User: The target is a nuclear transport factor 2 family protein from Gammaproteobacteria: MTSNNALIESFKCGYQDLLKTDCSQLDLFYAQDLLFKDPIHEIRGLVALEDYLINLSSELQECRFEYLDQLISDQAAYIKWVMHFRHPKLGSKLIDVRGVSHLKWTDKIDFHEDFYDMGAMLYEQVPLIGSVTQWLKQRLAN
The starting antibody Fv is: VH: QVQLVQSGAEVKKPGSSVKVSCKVSGGTFSRYYTNWVRQAPGQGLEWMGRIIARFGIINYAQKFQGRVTITADESTSTAYMELSSLRSEDTAVYYCARSWNVAGLDIWGQGTMVTVSS VL: DIQMTQSPSSLSASVGDRVTITCQASQDIYDYLNWYQHKPGKAPNLLISDADTLETGVPSRFSGSGSGTHFTFTISSLQPEDIATYYCQHQVNNSSATFGQGTKLEIK

Co-folded model of the target and the binder:
């Protein structure tokens, strides 16, 4: 119980600001053989994930996670968050994206899958495409 | 203990180039930014650019764009800064310094004096 | 490039005084701003990272605050060894990293 809470707090601390993350310390909460997934990536192994995160953070001007809620069980967790990020190729404006991390572990986290709003992240930030996306979302909600 | 050791002082003529080296020992080189900063006599610090060797990502200060070339060799843990078309105002102490992404420049080389005179 | 404007350019104060230096960024840089102390003949010394995080071994009389575009550096009680030039500097990916022009601090 308390060791699962400590594991999740270590994970949250490590990701709180991606640009400040020391990737050499990710093995405090990740297994060497972890599987990482998000809507457009699948990455196997901690070394590959470290390289991915360093490369990603080198392209961003800001990337922070605001943690909203969590459910923690014996071997899994769901963590709800808002990511606040800024990218020069997306106009250098602060963009908010809601998401959820699904984590699993036996000792350390060996499975991590992120679910997030791809529309808010990418499509709505492009001028013409963003207007169409917003119009469609409003029509579907009504 | 991580150390950044730079190449020795240089005297150059106007119009020539200088290449300064910065060797990292006692720690990881490839996944850290190596930055180049100079200070001319009586002037403030000027950031020139940086490289992260593993990914080949390089950023240059706008003032030096076109005259500075920053490279790295992972096999020797060495970063290089080459400044071309030297002028007398390029006379300065040139430093390399390490950073982790947005965090400050925490470890510095000893500095390399470059004197440009005719 | 993001411009860093530092104020004042020079400052005279007495031992024990509270000293304040400001730094203004031309664009929002969140808290990605660092403060350095630079003494002649030595490499600059990092005092504060991320606007307010004191580096290991730095005396507690040094502090920083701010976010966005306006940042403040404070020495709560000036000591004789604090004579130096102080620089703010930002380091944000895919934009220039820049130093402010510096603040020369002298003892009266």
């Amino acid at each position: 119980m308390t060791s699962n809470n400590a594991l999740i707090e270590s994970f949250k601390c490590g990701y709180q600001d991606l640009l400040k993350t020391d990737c050499s310390q990710l093995d405090l909460f990740y297994a060497q053989d972890l599987l990482f997934k998000d809507p457009i990536h699948e990455i196997r192994g901690l070394v590959a994930l470290e390289d991915y995160l360093i490369n990603l953070s080198s392209e961003l001007q800001e990337c922070r996670f605001e943690y909203l809620d969590q459910l923690i069980s014996d071997q899994a967790a769901y963590i709800k968050w808002v990511m606040h990020f800024r990218h020069p190729k997306l106009g250098s404006k602060l963009i908010d994206v809601r998401g959820v991390s699904h984590l699993k572990w036996t000792d350390k986290i060996d499975f991590h899958e992120d679910f997030y709003d791809m529309g808010a992240m990418l499509y709505e930030q492009v001028p013409l495409i963003g207007s169409v996306t917003q119009w469609l979302k409003q029509r579907l909600a009504n | 203990q991580v150390q950044l050791v730079q190449s020795g002082a240089e005297v150059k003529k106007p119009g020539s180039s200088v290449k300064v080296s910065c060797k990292v020992s006692g720690g990881t080189f490839s996944r850290y930014y190596t930055n180049w900063v100079r200070q001319a006599p009586g002037q403030g610090l000027e950031w020139m650019g940086r490289i992260i060797a593993r990914f080949g990502i390089i950023n240059y200060a706008q003032k030096f764009q076109g005259r500075v070339t920053i490279t790295a060799d992972e096999s020797t843990s060495t970063a290089y800064m080459e400044l071309s078309s030297l002028r007398s105002e390029d006379t300065a102490v040139y430093y390399c310094a390490r950073s982790w992404n947005v965090a400050g420049l925490d470890i510095w080389g000893q500095g390399t004096m470059v004197t440009v005179s005719s | 490039d993001i411009q860093m404007t530092q104020s004042p350019s020079s400052l005279s104060a007495s031992v024990g005084d509270r000293v304040t230096i400001t730094c203004q960024a031309s664009q929002d840089i969140y808290d990605y701003l660092n403060w350095y102390q630079h003494k002649p003949g030595k490499a600059p010394n990092l005092l504060i990272s991320d606007a307010d995080t004191l580096e290991t071994g730095v005396p507690s009389r040094f502090s920083g605050s701010g976010s966005g575009t306006h940042f403040t550096f404070t020495i709560s009680s000036l000591q004789p060894e604090d004579i130096a030039t102080y620089y703010c500097q930002h380091q944000v990916n895919n934009s220039s990293a820049t130093f402010g022009q510096g603040t020369k601090l002298e003892i009266k």
Where do they meet?

Model: Numbering runs sequentially along each chain, with HC and LC marking the antibody's heavy and light chains. HC Arg31, Arg54 and Phe55 face a target helix bearing Glu50, Asp51 and Ile54. HC Trp100, Asn101 and Val102 lie along target Leu19 to Cys23. LC loops reach target Asp17, Lys20 and the stretch from Ser57 to Arg64. All structures and binding effects here are computed estimates, untested by experiment.

User: What does HC Y33H do?

Model: Computed binding goes up, making this the incumbent. HC Tyr33, in CDR-H1, rests against target Ser58, whereas histidine finds no steady partner. HC Trp100 also loses packing against target Thr21 and Asp22, so the contacts do not explain the gain.

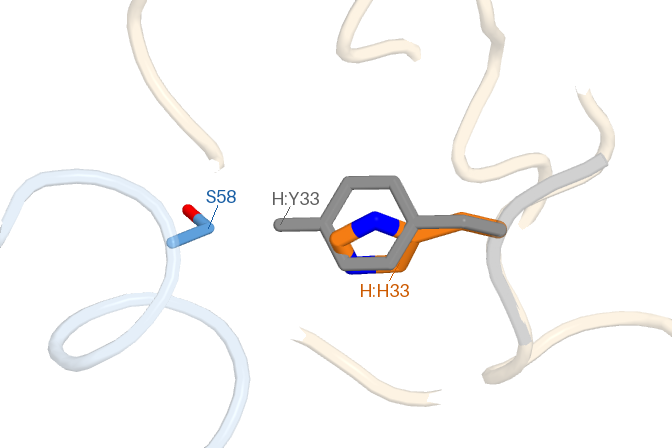
HC Y33H beside target Ser58, with the old side chain gray, the new one orange and target residues blue. Dashes in these pictures mark polar contacts in a single prediction; the discussion ignores those that don't recur across predictions.

User: And HC W100H?

Model: It is predicted to bind worse, so tryptophan stays. Histidine keeps this CDR-H3 position's hydrogen bond to the target Thr21 backbone but loses packing against target Cys23 and Ile54. The smaller ring probably covers too little surface.

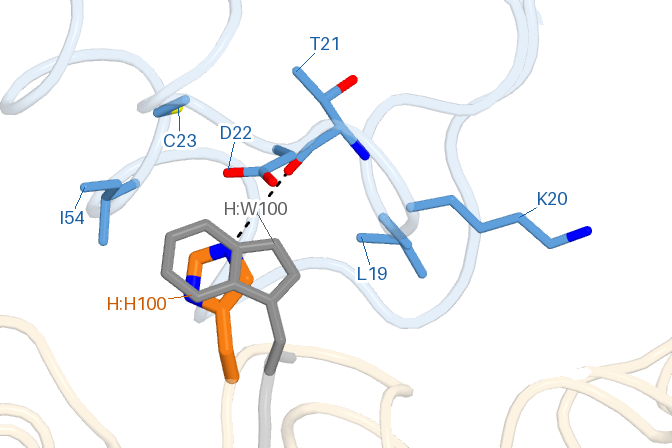
HC W100H with target Thr21, Cys23 and Ile54.

User: What about HC R31Q with LC D28E and Y32I?

Model: That brings a large predicted loss, with no reliable pose. In the incumbent, HC Arg31 forms salt bridges with target Glu50 and Asp51, LC Tyr32 hydrogen-bonds to target Asp17, and LC Asp28 only grazes target Arg86. Losing the arginine and tyrosine plausibly matters most, though this step cannot separate the mutations.

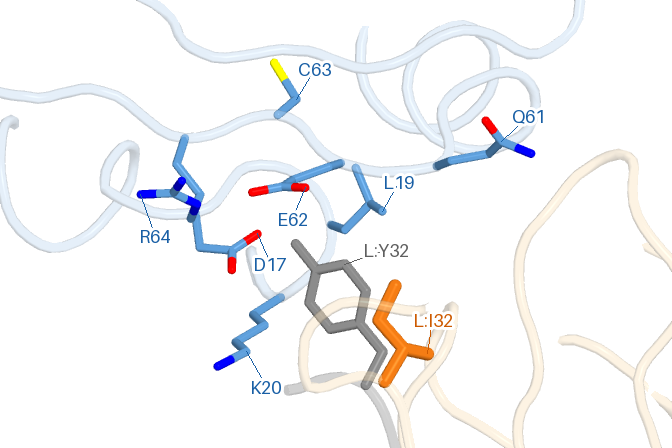
LC Y32I overlaid on the earlier pose, near target Asp17, Leu19, Lys20 and Glu62.

User: How about HC I57L with LC Y32Q and N93F?

Model: The modelled interaction gets much weaker, and its geometry is uncertain. HC Ile57 hardly reaches the target, but LC Tyr32 is well engaged, and LC Asn93 hydrogen-bonds to the target Ser57 backbone, as a phenylalanine side chain cannot. Either LC mutation could be costly.

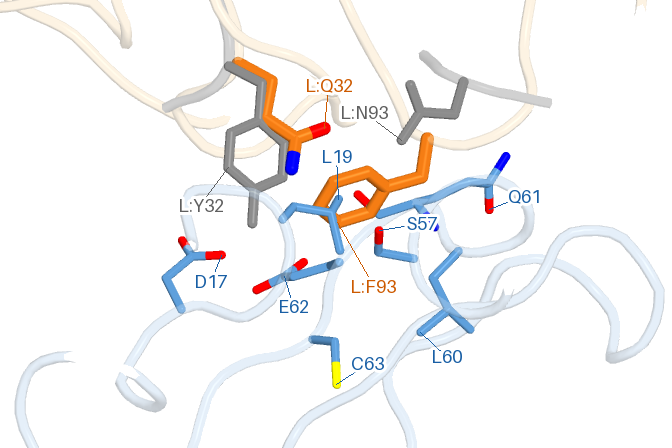
LC N93F and Y32Q overlaid on the earlier pose, near target Asp17, Ser57 and Glu62.

User: What does LC Y32N do alone?

Model: Computed binding goes down sharply. This CDR-L1 tyrosine bonds to target Asp17 and lies against Leu19, Lys20 and Glu62, while asparagine offers only a hydrogen bond to Lys20. A new salt bridge from LC Asp50 to target Lys20 fails to compensate, suggesting that the ring's reach and breadth matter.

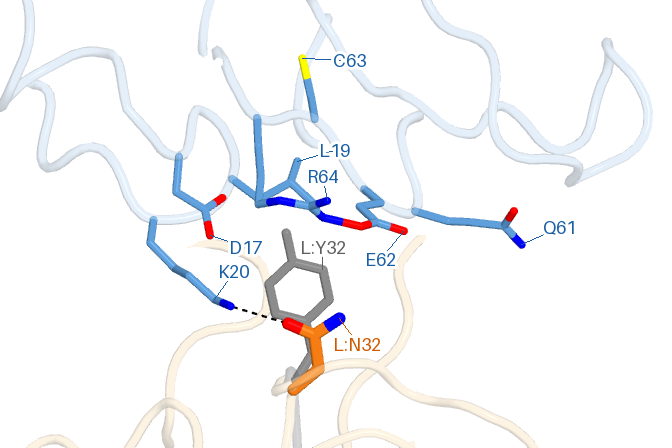
LC Y32N with target Asp17, Leu19, Lys20 and Glu62.

User: And next door, LC D31I?

Model: Predicted binding is about the same, so the incumbent stays. The aspartate pairs with target Lys20 but sits near the like-charged Asp17. Isoleucine removes both attraction and repulsion, which may cancel out.

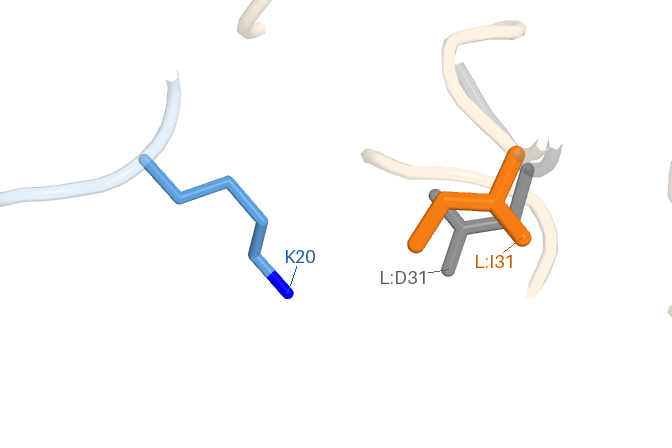
LC D31I beside target Lys20.

User: What happens with LC N93R?

Model: By the model, it is less likely to bind. Arginine trades this CDR-L3 position's bond to the target Ser57 backbone for a salt bridge with target Glu62, while approaching the positive Arg86. LC Asn94 also loses its bond to the target Glu59 backbone. Repulsion and lost hydrogen bonds may outweigh the new pairing.

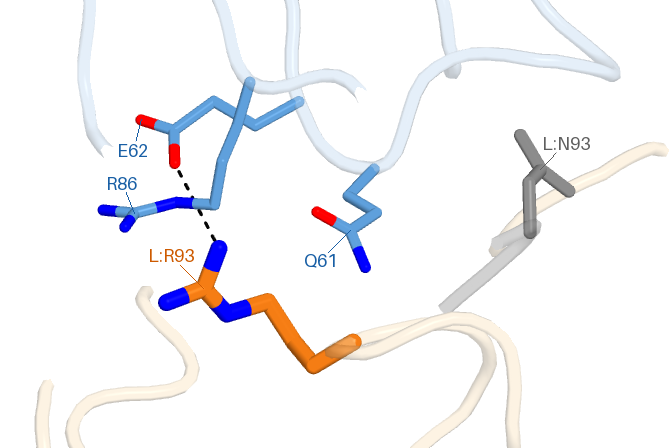
LC N93R near target Glu62 and Arg86, with the old binder overlaid on the new pose.

User: And LC D31Y together with N93L?

Model: The pair is predicted to bind far worse, with no settled placement. These side chains can reproduce neither the salt bridge to target Lys20 nor the bond to target Ser57. Since LC position 31 tolerates isoleucine, suspicion falls on N93L, though tyrosine's bulk could contribute.

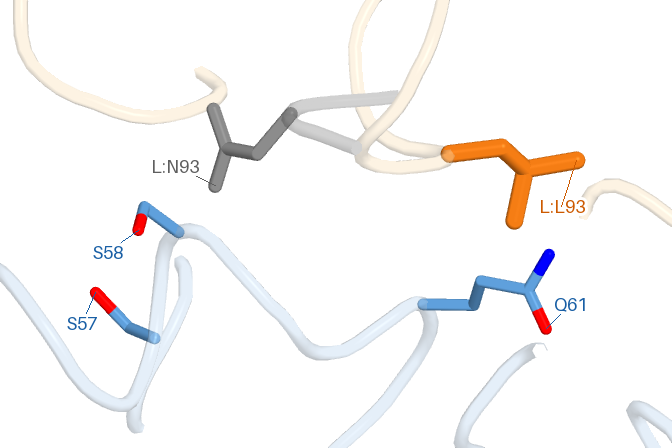
LC N93L overlaid on the earlier pose, near target Ser57, Ser58 and Gln61.

User: What about HC N101F?

Model: The predicted loss is large. HC Asn101 nestles against target Leu19 and hydrogen-bonds to Ser57. Phenylalanine may be too bulky there, although no trustworthy pose emerges to show it.

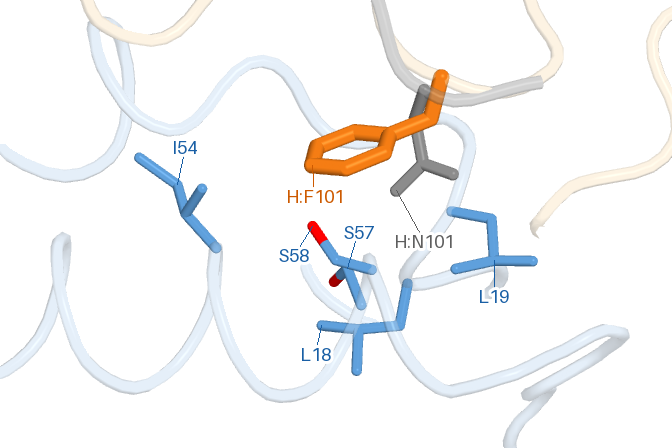
HC N101F with target Leu19, Ile54 and Ser57.

User: How do HC I52L and I57K fare?

Model: The modelled interaction gets stronger, and both CDR-H2 mutations join the incumbent. HC Ile57 merely brushes target Asn55 and Ser58, whereas lysine hydrogen-bonds to both and forms a salt bridge with Glu59. HC position 52 stays marginal, so the long, charged lysine is the likelier cause, though it is not isolated.

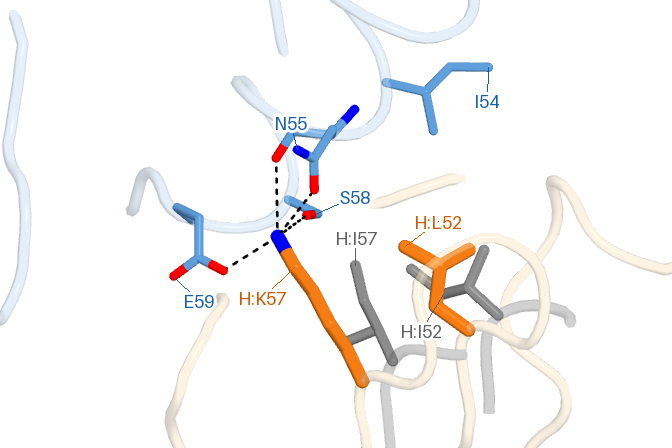
HC I57K and I52L with target Ile54, Asn55, Ser58 and Glu59.

User: What of HC R54Y, W100Y and N101G?

Model: Computed binding drops steeply. HC Tyr54 replaces a salt bridge to target Asp51 with a hydrogen bond and packing. HC Tyr100 meets target Asp22 and the Cys23 backbone but leaves Ile54, and HC Gly101 gives up the bond to target Ser57. The blame cannot be assigned from this step.

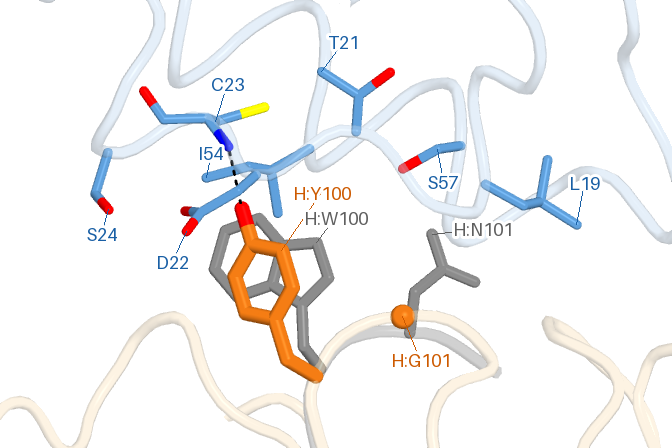
HC W100Y and N101G with target Leu19, Asp22, Cys23 and Ser57.

User: And HC L52I, F55H and K57I?

Model: This variant is much less likely to bind, by the model. The reversions remove the lysine's links to target Asn55, Ser58 and Glu59. HC His55 still touches target Asp51 and Ile54 but loses Asn55. Both losses may contribute.

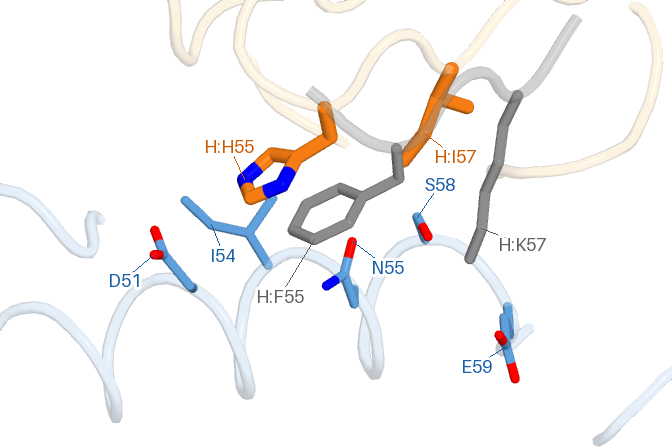
HC F55H and K57I with target Asp51, Ile54, Asn55 and Glu59.

User: What follows from HC T28S, H33Y and N101G?

Model: A predicted gain, and all three carry forward. HC position 28 has no stable contact either way, and the restored HC Tyr33 skims target Ser58. Glycine loses the bond to target Ser57 and most contact with Leu19, but HC Tyr32 now hydrogen-bonds to target Asp22 and Ser24. Glycine may let the loops resettle, though its presence in an earlier losing combination suggests that context matters.

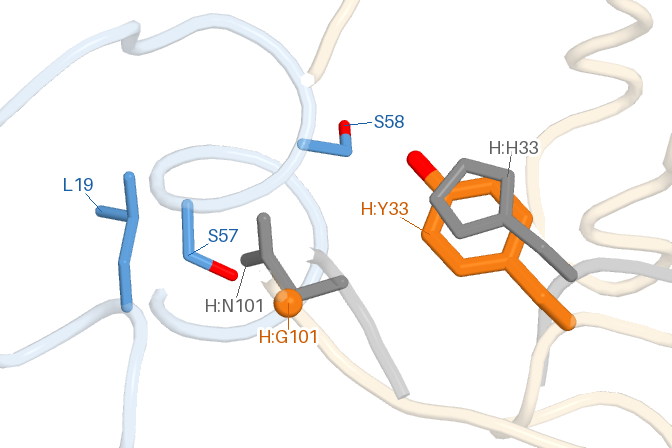
HC N101G and H33Y with target Leu19, Ser57 and Ser58.

User: How about HC Y32R, K57I and G101N?

Model: The modelled interaction becomes far weaker. HC Arg32 exchanges tyrosine's hydrogen bonds and packing for a salt bridge with target Asp22, and HC Ile57 forfeits the lysine's polar network. HC Asn101 regains target Leu19 and Ser57, while HC Trp100 and Val102 lose bonds to the target backbone. The new contacts apparently cannot replace the old.

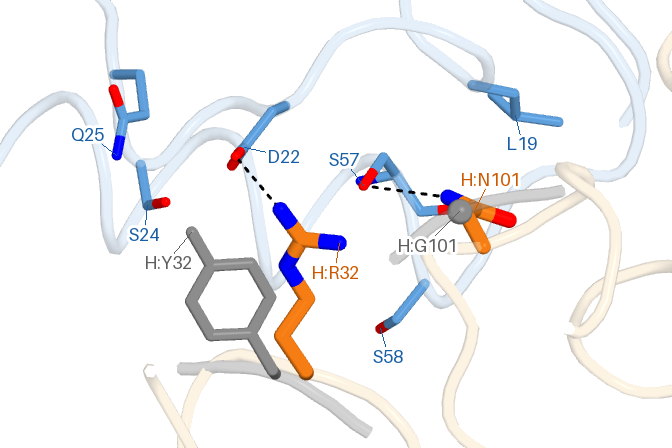
HC Y32R and G101N with target Leu19, Asp22, Ser24 and Ser57.

User: Which design comes out best?

Model: The incumbent, carrying HC T28S, I52L, I57K and N101G: VH: QVQLVQSGAEVKKPGSSVKVSCKVSGGSFSRYYTNWVRQAPGQGLEWMGRILARFGKINYAQKFQGRVTITADESTSTAYMELSSLRSEDTAVYYCARSWGVAGLDIWGQGTMVTVSS VL: DIQMTQSPSSLSASVGDRVTITCQASQDIYDYLNWYQHKPGKAPNLLISDADTLETGVPSRFSGSGSGTHFTFTISSLQPEDIATYYCQHQVNNSSATFGQGTKLEIK
It is predicted to bind far better than the start, with a confidently modelled interface.

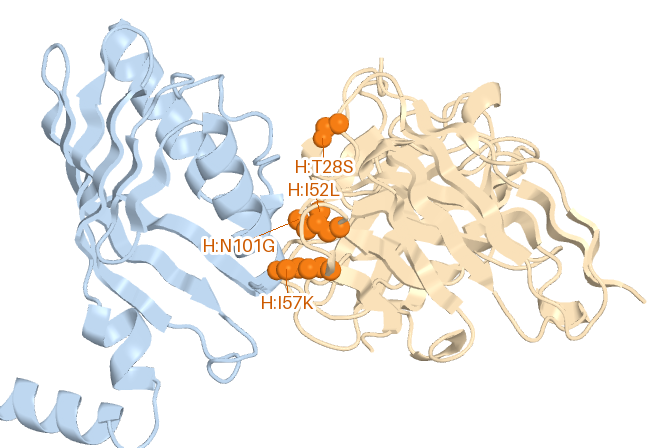
The whole final complex, with the target pale blue, the binder pale orange and side chains that differ from the start as orange spheres.

User: What does this target want from a binder?

Model: The predictions favor positive side chains facing its acidic helical residues: HC Arg31 at target Glu50 and Asp51, HC Arg54 at Asp51, and HC Lys57 at Glu59. Nonpolar HC Leu52 and Phe55 cover target Ile54. Large aromatics suit the target stretch from Asp17 to Ser24, with single mutations supporting LC Tyr32 and HC Trp100, and less direct evidence for HC Tyr32. Nearby, HC Val102 lies against target Leu19 and Lys20. Compact, polar LC Asn93 and Asn94 bond to the target backbone.

The predictions disfavor shrinking LC Tyr32 or HC Trp100, placing a bulky ring at HC position 101, and putting arginine or, less certainly, a hydrophobic residue at LC position 93. A new salt bridge is no assurance of a predicted gain when it costs existing hydrogen bonds and packing.